Mutational analysis of a minibinder against a phage head-tail joining protein

The surface covered by the binder consists of a largely nonpolar helix near the target's N-terminus and the more polar strands and loops beside it. The target is a phage head-tail joining protein domain-containing protein from Planctomycetota, possibly represented here by a single domain. The binder has 92 residues and meets this surface with its first two helices and the loop between them. All structures and effects on binding described here come from computational prediction, and none has been measured in a laboratory.

Target sequence: MTNLLKRGIEFLADKLKAYASQTVIYKRGADTVTICATFGKTNYQIEDDSGLKIGGEITDFLFSPSDLIIDGLLTLPKAGDQIQTDSAIYEAQFIGDGCWCYSDPYRKMIRLHTKEI

Starting binder sequence: SDSEIINVLKKAGDDVIAVFGQNFNISISNRKEIFKAFEFLVKKLKKYASDDEKPFLSPLLSVLKKLIKSDDDEERKKLLNTLKSVIKKIKQ

Computed backbone of the complex, before any changes:
Amino acid sequence: MTNLLKRGIEFLADKLKAYASQTVIYKRGADTVTICATFGKTNYQIEDDSGLKIGGEITDFLFSPSDLIIDGLLTLPKAGDQIQTDSAIYEAQFIGDGCWCYSDPYRKMIRLHTKEI
Amino acid sequence: SDSEIINVLKKAGDDVIAVFGQNFNISISNRKEIFKAFEFLVKKLKKYASDDEKPFLSPLLSVLKKLIKSDDDEERKKLLNTLKSVIKKIKQ
Repeated sequence: MTNLLKRGIEFLADKLKAYASQTVIYKRGADTVTICATFGKTNYQIEDDSGLKIGGEITDFLFSPSDLIIDGLLTLPKAGDQIQTDSAIYEAQFIGDGCWCYSDPYRKMIRLHTKEI
Repeated sequence: SDSEIINVLKKAGDDVIAVFGQNFNISISNRKEIFKAFEFLVKKLKKYASDDEKPFLSPLLSVLKKLIKSDDDEERKKLLNTLKSVIKKIKQ
């Protein structure tokens, strides 16, 4: 049974996809898949191996986990993955412990951290 | 403390903010649908928020109402910066 929080997040995710997304090409090596993603820039701070805090601007891509099917297999983002938009190519960027996370506790949206290359 | 409502709203806010970050022109109509969707979520969750949580939600609703009404690009940019600030304060 879906609780109020889960239903609310699903509603917002559906609206982001319907009203604020565009078609992009997700690339893993030679493999590509077309997905529908929402994206924009985010600022955050990370700590490097020496304990020094580094701030940076990252482009986050938001899309449904169900859209990421490569070679017929549902998969998750990993290092080296790229996204091509109409204007640029972006590569997965590690932020702390990973280059991606679920954007919500209900796993309705993936957030992939990237930098333009 | 680990409020589920606050944590969910922070993450939802970050998603909405990311949408409007750069290189993206969303039509006025579509922009308003996104802000309406977020406002709807905040309104629903405010009904169940504790007295300690409610002070974080009222400023959020206020800025979203203004974003929904705004047709001016310069006003929208200022209001998006206000939204970012409100979301950042919630993390405290």

Each mutant is made from the best design so far and compared with it, beginning with the starting binder. Mutations always refer to the binder.

1. Set against the starting design, the K44A mutant is predicted to bind more tightly. In the binder's second helix, Lys44 only grazes target Leu4, whereas alanine packs against it. Binder Phe40 also reaches Leu4, binder Ala18 meets target Lys41, and binder Glu33 forms a salt bridge with target Lys15. Replacing a long, charged side chain with a methyl group probably lets the helices settle together. K44A is carried forward.

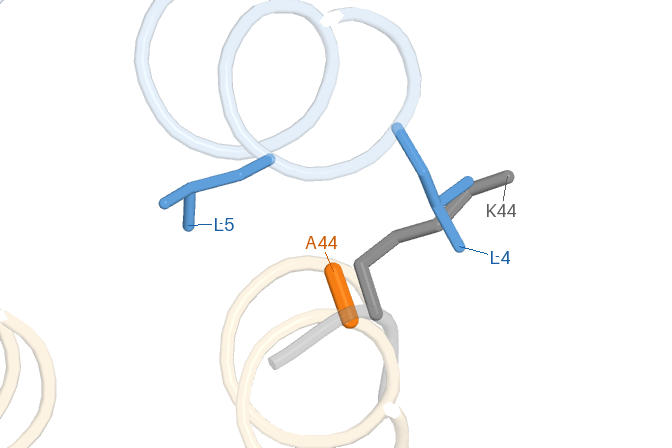
K44A beside target Leu4 and Leu5, with the old binder overlaid on the new pose, the old side chain in gray, the new in orange and target residues in blue. In every panel, a dashed line is a polar contact in that particular model; the discussion ignores those that don't recur across predictions.

2. Given F38E/L45F, the model expects greatly diminished binding. Binder Phe38 and Leu45, both in the second helix, normally rest on target Leu12 and Leu5 respectively, but the mutant cannot be placed reliably on the target. Burying a carboxylate against leucine would be costly, and a ring at position 45 may crowd the interface. Either could be responsible, and neither is kept.

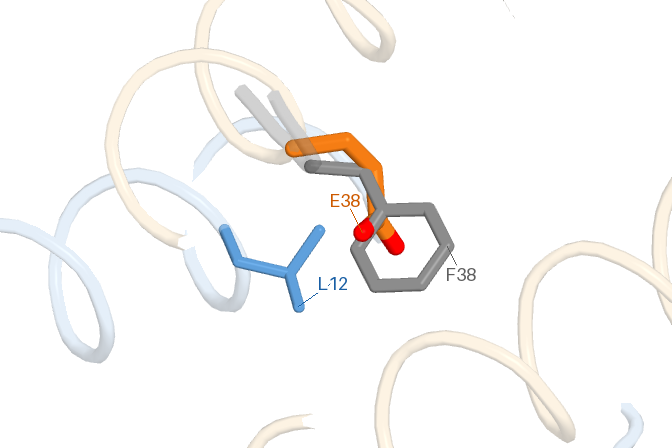
F38E shown with target Leu12.

3. Put simply, I34L is predicted to make the binder hold the target less tightly. Ile34, in the second helix, packs against target Lys15, Leu16 and Tyr19, and leucine loses Tyr19. The Glu33 salt bridge to target Lys15 also disappears, as does the contact of binder Ile26 with target Ala20. Since the two side chains are isomers, shape appears to matter here beyond hydrophobicity alone. Ile34 stays.

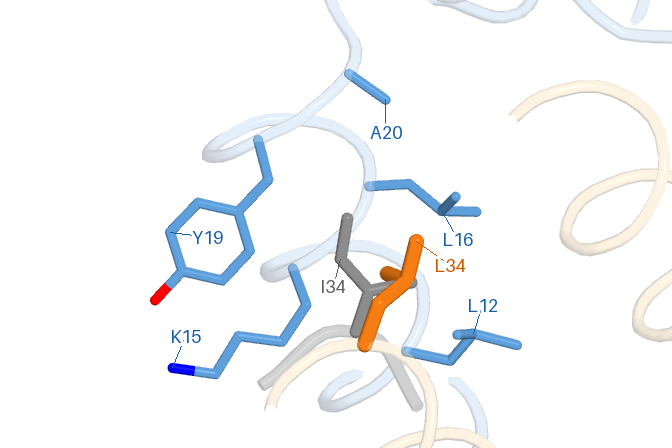
I34L among target Leu12, Lys15, Leu16, Tyr19 and Ala20.

4. In silico, I26M should leave affinity about the same. Ile26 lies in the binder's connecting loop and touches target Ala20; the longer methionine retains that contact and extends to Tyr19. Its extra reach may be offset by the cost of ordering a flexible side chain. The mutation is not adopted.

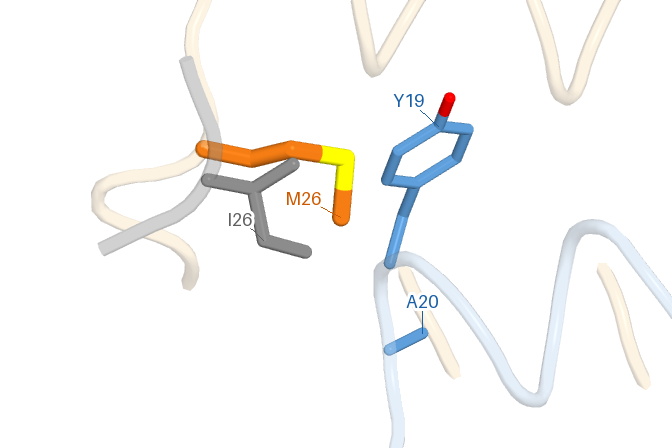
I26M next to target Tyr19 and Ala20.

5. In the presence of Q22K/A44E, modelled binding appears diminished. Position 22, in the binder's first helix, lies against target Phe39 as either glutamine or lysine. Glu44, however, makes only marginal contact with target Leu4. Binder Phe40 loses Leu4 too, and the Glu33 salt bridge breaks. This reverses much of what accompanied K44A, suggesting that a long, charged residue again holds the helices apart, although Q22K may contribute. Both are discarded.

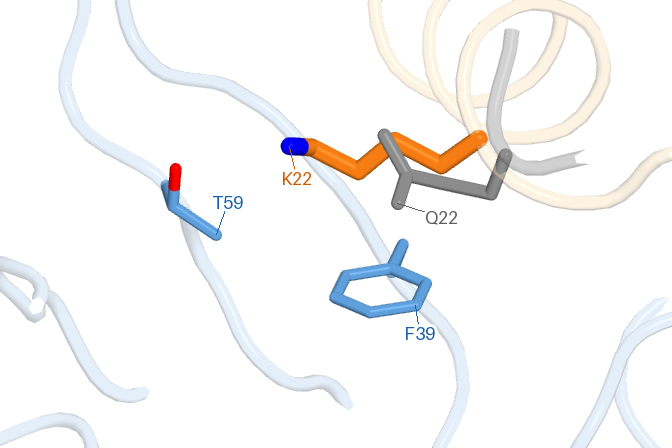
Q22K with target Phe39 and Thr59.

6. The F24W/N30E mutant and the best design so far are predicted to bind about equally well. In the binder's loop, Phe24 contacts target Ala20, and the larger tryptophan spreads onto Thr38 and Phe39 as well. Position 30, in the second helix, touches target Tyr19 before and after. The broader contact brings no evident net benefit, and the pair is not retained.

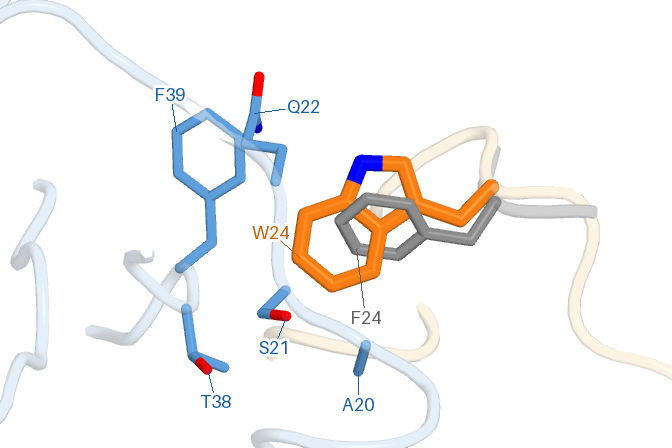
F24W alongside target Ala20, Ser21, Gln22, Thr38 and Phe39.

7. With I34M/A44I, the model anticipates far weaker binding. No dependable arrangement of the complex emerges to replace the packing of binder Ile34 on target Lys15, Leu16 and Tyr19, or of binder Ala44 on target Leu4. Methionine lacks isoleucine's branched shape, while isoleucine may be too bulky for position 44. Their effects cannot be separated, and both are dropped.

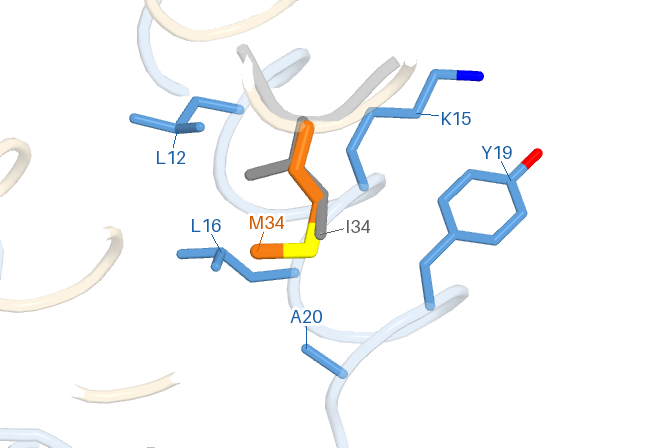
I34M near target Leu12, Lys15, Leu16, Tyr19 and Ala20.

8. In short, D15L/K47M is expected to loosen the binder's grip. Asp15, in the first helix, touches target Leu62 and forms a salt bridge with target Arg111. Leucine keeps Leu62 and adds Leu16, but cannot pair with arginine. In the second helix, Met47 packs on target Leu4, which Lys47 merely brushes, while binder Phe40 loses Leu4 and binder Lys11 gains target Ser103. The added nonpolar contacts plausibly fail to repay the lost ion pair. Neither mutation is kept.

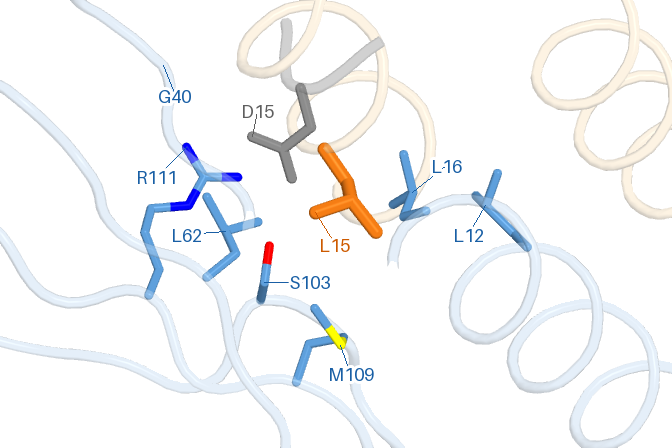
D15L with target Leu12, Leu16, Gly40, Leu62, Ser103, Met109 and Arg111.

9. By computation, V19A/L45A should raise affinity for the target. Val19 in the binder's first helix packs on target Ala20, and Leu45 in the second on target Leu5. The alanines only skim the surface, Ala19 at Leu16, Ala20 and Phe39, and Ala45 at Leu5, and binder Ala18 loses target Lys41. These reduced contacts do not explain the gain, though smaller, helix-favoring residues may ease the overall fit. Both mutations are carried forward.

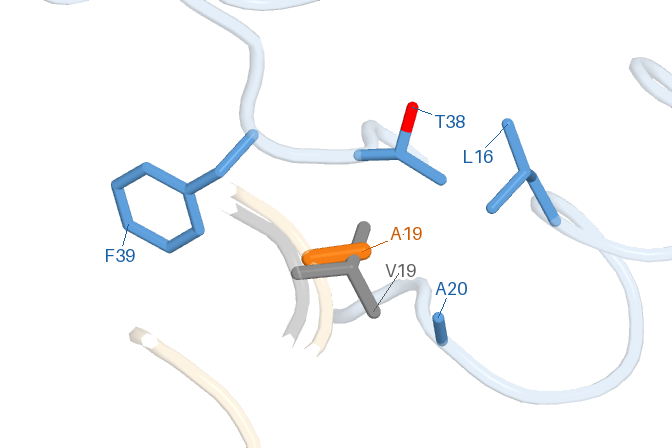
V19A facing target Leu16, Ala20, Thr38 and Phe39.

10. With A37R/Y48M in place, predicted binding appears weakened. Both positions lie in the binder's second helix. Arg37 keeps alanine's contacts with target Phe11, Leu12 and Lys15, but brings a positive charge close to that lysine, whose salt bridge with binder Glu33 is lost. Unlike Tyr48, Met48 misses target Leu4, touching Met1 and Leu5 while retaining Thr2. Binder Leu41 gains target Leu5, and binder Phe40 loses Leu4. Repulsion and poorer coverage of Leu4 are both plausible causes, and the mutant is set aside.

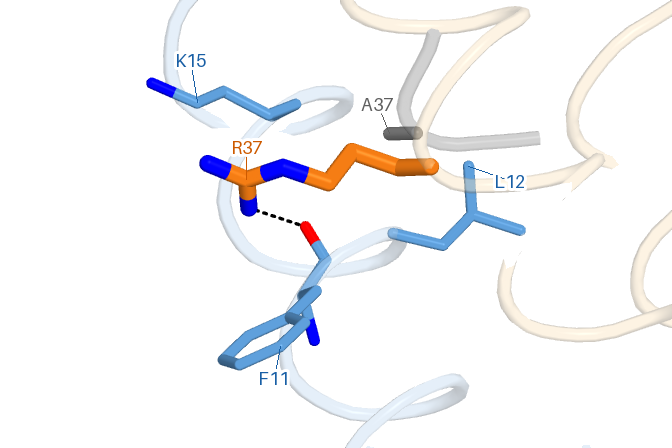
A37R against target Phe11, Leu12 and Lys15.

11. Compared with the best design so far, the N30S mutant is predicted to bind much the same. Serine touches target Tyr19 just as asparagine does. Together with the earlier glutamate, this suggests that binder position 30 accepts polar side chains of varied length. Asn30 is retained.

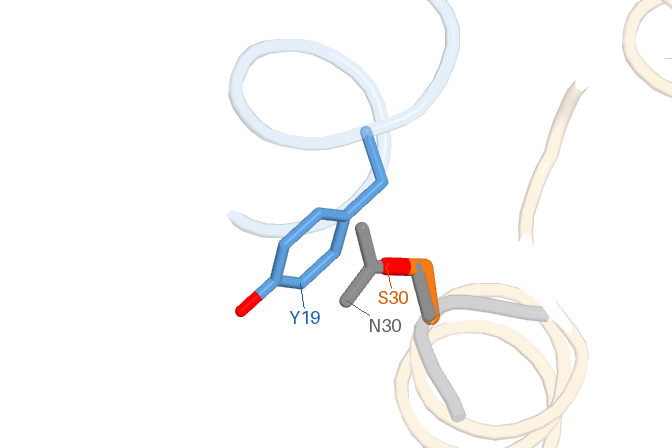
N30S beside target Tyr19.

12. Given V8L/V16I, the model expects improved binding. Each mutation adds a carbon to a nonpolar side chain in the binder's first helix. Leu8 keeps valine's contact with target Ile9 but gives up Pro105, while Ile16 extends from target Leu12 to Leu16. Binder Lys84 also no longer lies near the like-charged target Lys41. Fuller packing along the target helix is a reasonable explanation, although neither mutation can be credited alone. Both are carried forward.

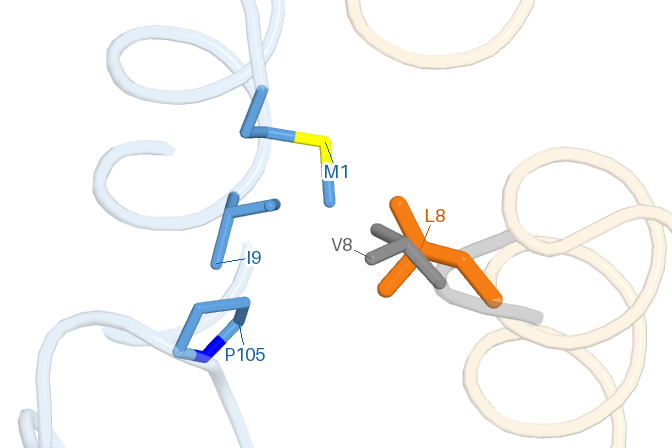
V8L with target Met1, Ile9 and Pro105.

13. Simply stated, N23R/I34V is predicted to make the binder adhere less tightly. In the binder's loop, Arg23 packs on target Ser21 and hydrogen-bonds to its backbone, where asparagine makes only glancing contact. Val34 keeps target Lys15 but falls short of Leu16 and Tyr19. Binder Phe20 gains target Ala20, while binder Asp14 loses a hydrogen bond to target Asn43. As with I34L, incomplete packing at position 34 may account for the decline. The pair is discarded.

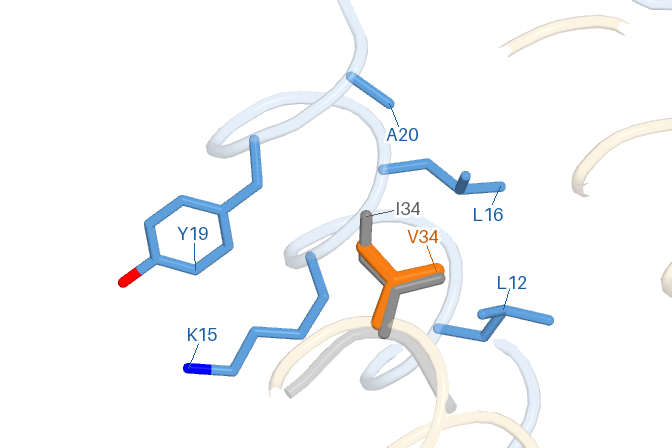
I34V amid target Leu12, Lys15, Leu16, Tyr19 and Ala20.

14. In silico, A12Q/E53A should lower affinity. Ala12, in the binder's first helix, scarcely reaches target Leu12, whereas glutamine presses on both Ile9 and Leu12. Binder loop position 53 has no consistent target contact in either form. Binder Leu8 gains target Asp104, but binder Asp14 loses target Lys41 and Asn43. A polar amide lodged against nonpolar residues may displace the first helix, though an indirect effect of E53A remains possible. Neither is adopted.

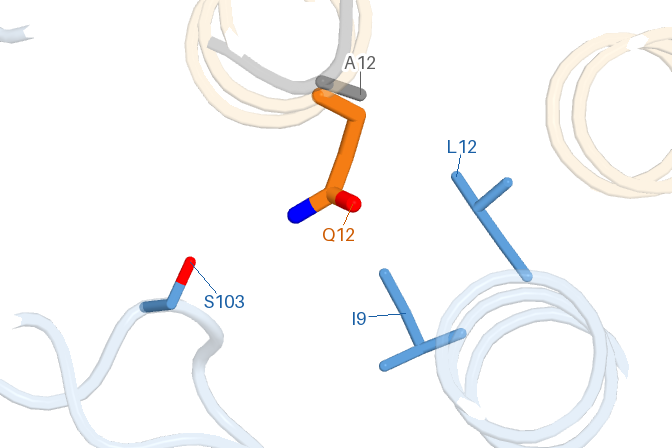
A12Q near target Ile9, Leu12 and Ser103.

15. In the presence of I34D/A44V, computed binding appears severely diminished. The model finds no convincing way to dock this mutant. Aspartate would put a charge where binder Ile34 meets target Leu16, Tyr19 and Lys15, and valine would add branching where binder Ala44 sits against target Leu4 and Leu5. Either could disrupt the fit, and both are dropped.

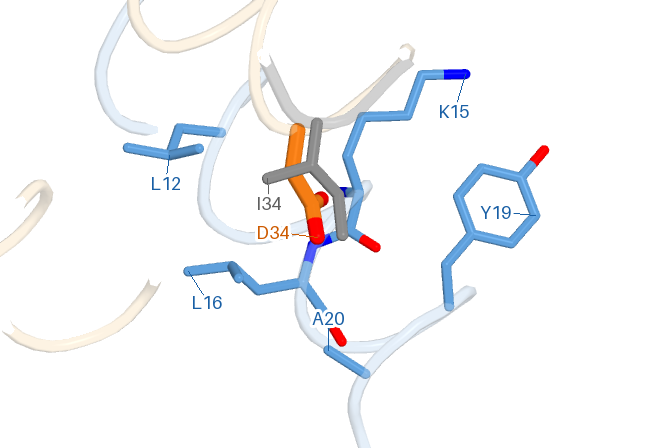
I34D with target Leu12, Lys15, Leu16, Tyr19 and Ala20, the mutant being overlaid on the earlier design's pose.

16. Relative to the best design so far, the K11F/D15Q mutant is predicted to bind far more weakly. Binder Lys11 hydrogen-bonds to target Thr42 despite lying against the like-charged Arg111; phenylalanine instead contacts Ser103 and Asp104. Gln15 touches target Leu16 and Leu62, but lacks aspartate's salt bridge to Arg111 and hydrogen bond to the Lys41 backbone. Binder Asp14 loses target Lys41 and Asn43, binder Phe40 loses target Arg7, and binder Leu8 gains target Pro105 and Tyr106. The first helix seems to lose its polar anchorage, so neither mutation is kept.

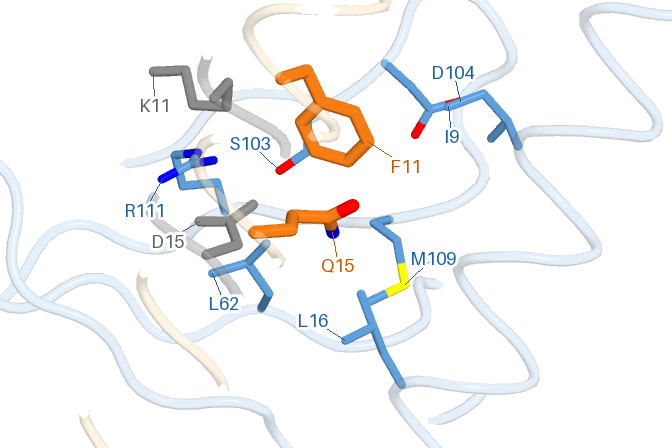
D15Q and K11F with target Ile9, Leu16, Leu62, Ser103, Asp104, Met109 and Arg111.

17. For I16W/F40E, the model expects sharply reduced binding. Binder Ile16 ordinarily contacts target Leu12 and Leu16, and binder Phe40 covers target Leu4, Arg7, Gly8 and Phe11, but the mutant's position on the target is uncertain. Tryptophan may overfill its site, and glutamate cannot replace a broad aromatic surface. The pair is not retained.

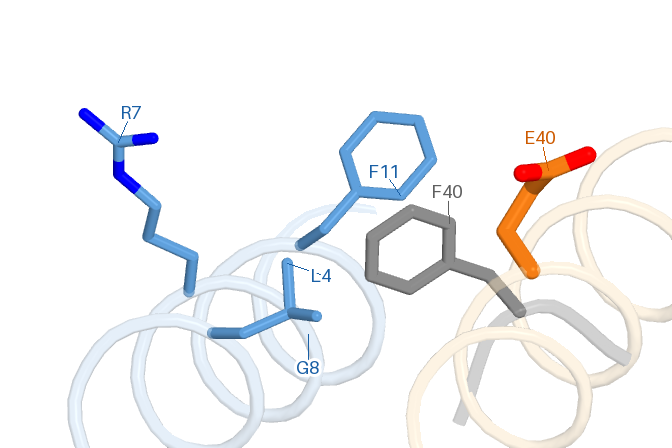
F40E opposite target Leu4, Arg7, Gly8 and Phe11.

The best design overall is mutant 12, which carries V8L/V16I/V19A/K44A/L45A. It is predicted to bind far better than the starting design, with a confidently modelled interface.

Final binder sequence: SDSEIINLLKKAGDDIIAAFGQNFNISISNRKEIFKAFEFLVKAAKKYASDDEKPFLSPLLSVLKKLIKSDDDEERKKLLNTLKSVIKKIKQ

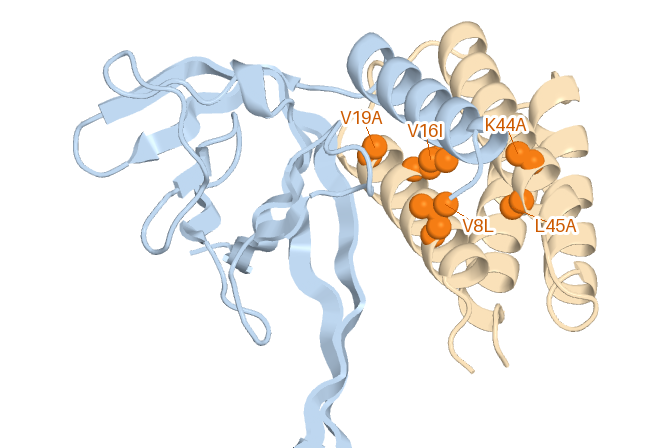
The final complex, with the target in pale blue, the binder in pale orange and side chains that differ from the start as orange spheres.

The predictions favor a closely fitted nonpolar face along the target's N-terminal helix. On the binder, this means Leu8 against target Ile9, Ile16 and Phe38 against Leu12, Ile34 against Lys15, Leu16 and Tyr19, and Phe40 and Tyr48 around Leu4. Alanine is favored at binder position 44 and accompanies the better predictions at 12, 19, 37 and 45. Beside this face, the favored designs keep a polar anchor, with binder Asp15 paired to target Arg111 and binder Lys11 and Asp14 hydrogen-bonded to target Thr42 and Asn43. Binder positions 24, 26 and 30 appear more tolerant.

The predictions argue against reshaping Ile34, enlarging Ala44, removing the charge of Asp15, introducing carboxylates into the nonpolar face, or placing a positive residue at binder position 37 beside target Lys15. Most of these inferences rest on paired mutations; only the preferences for isoleucine over leucine at 34 and alanine over lysine at 44 are isolated by single mutants.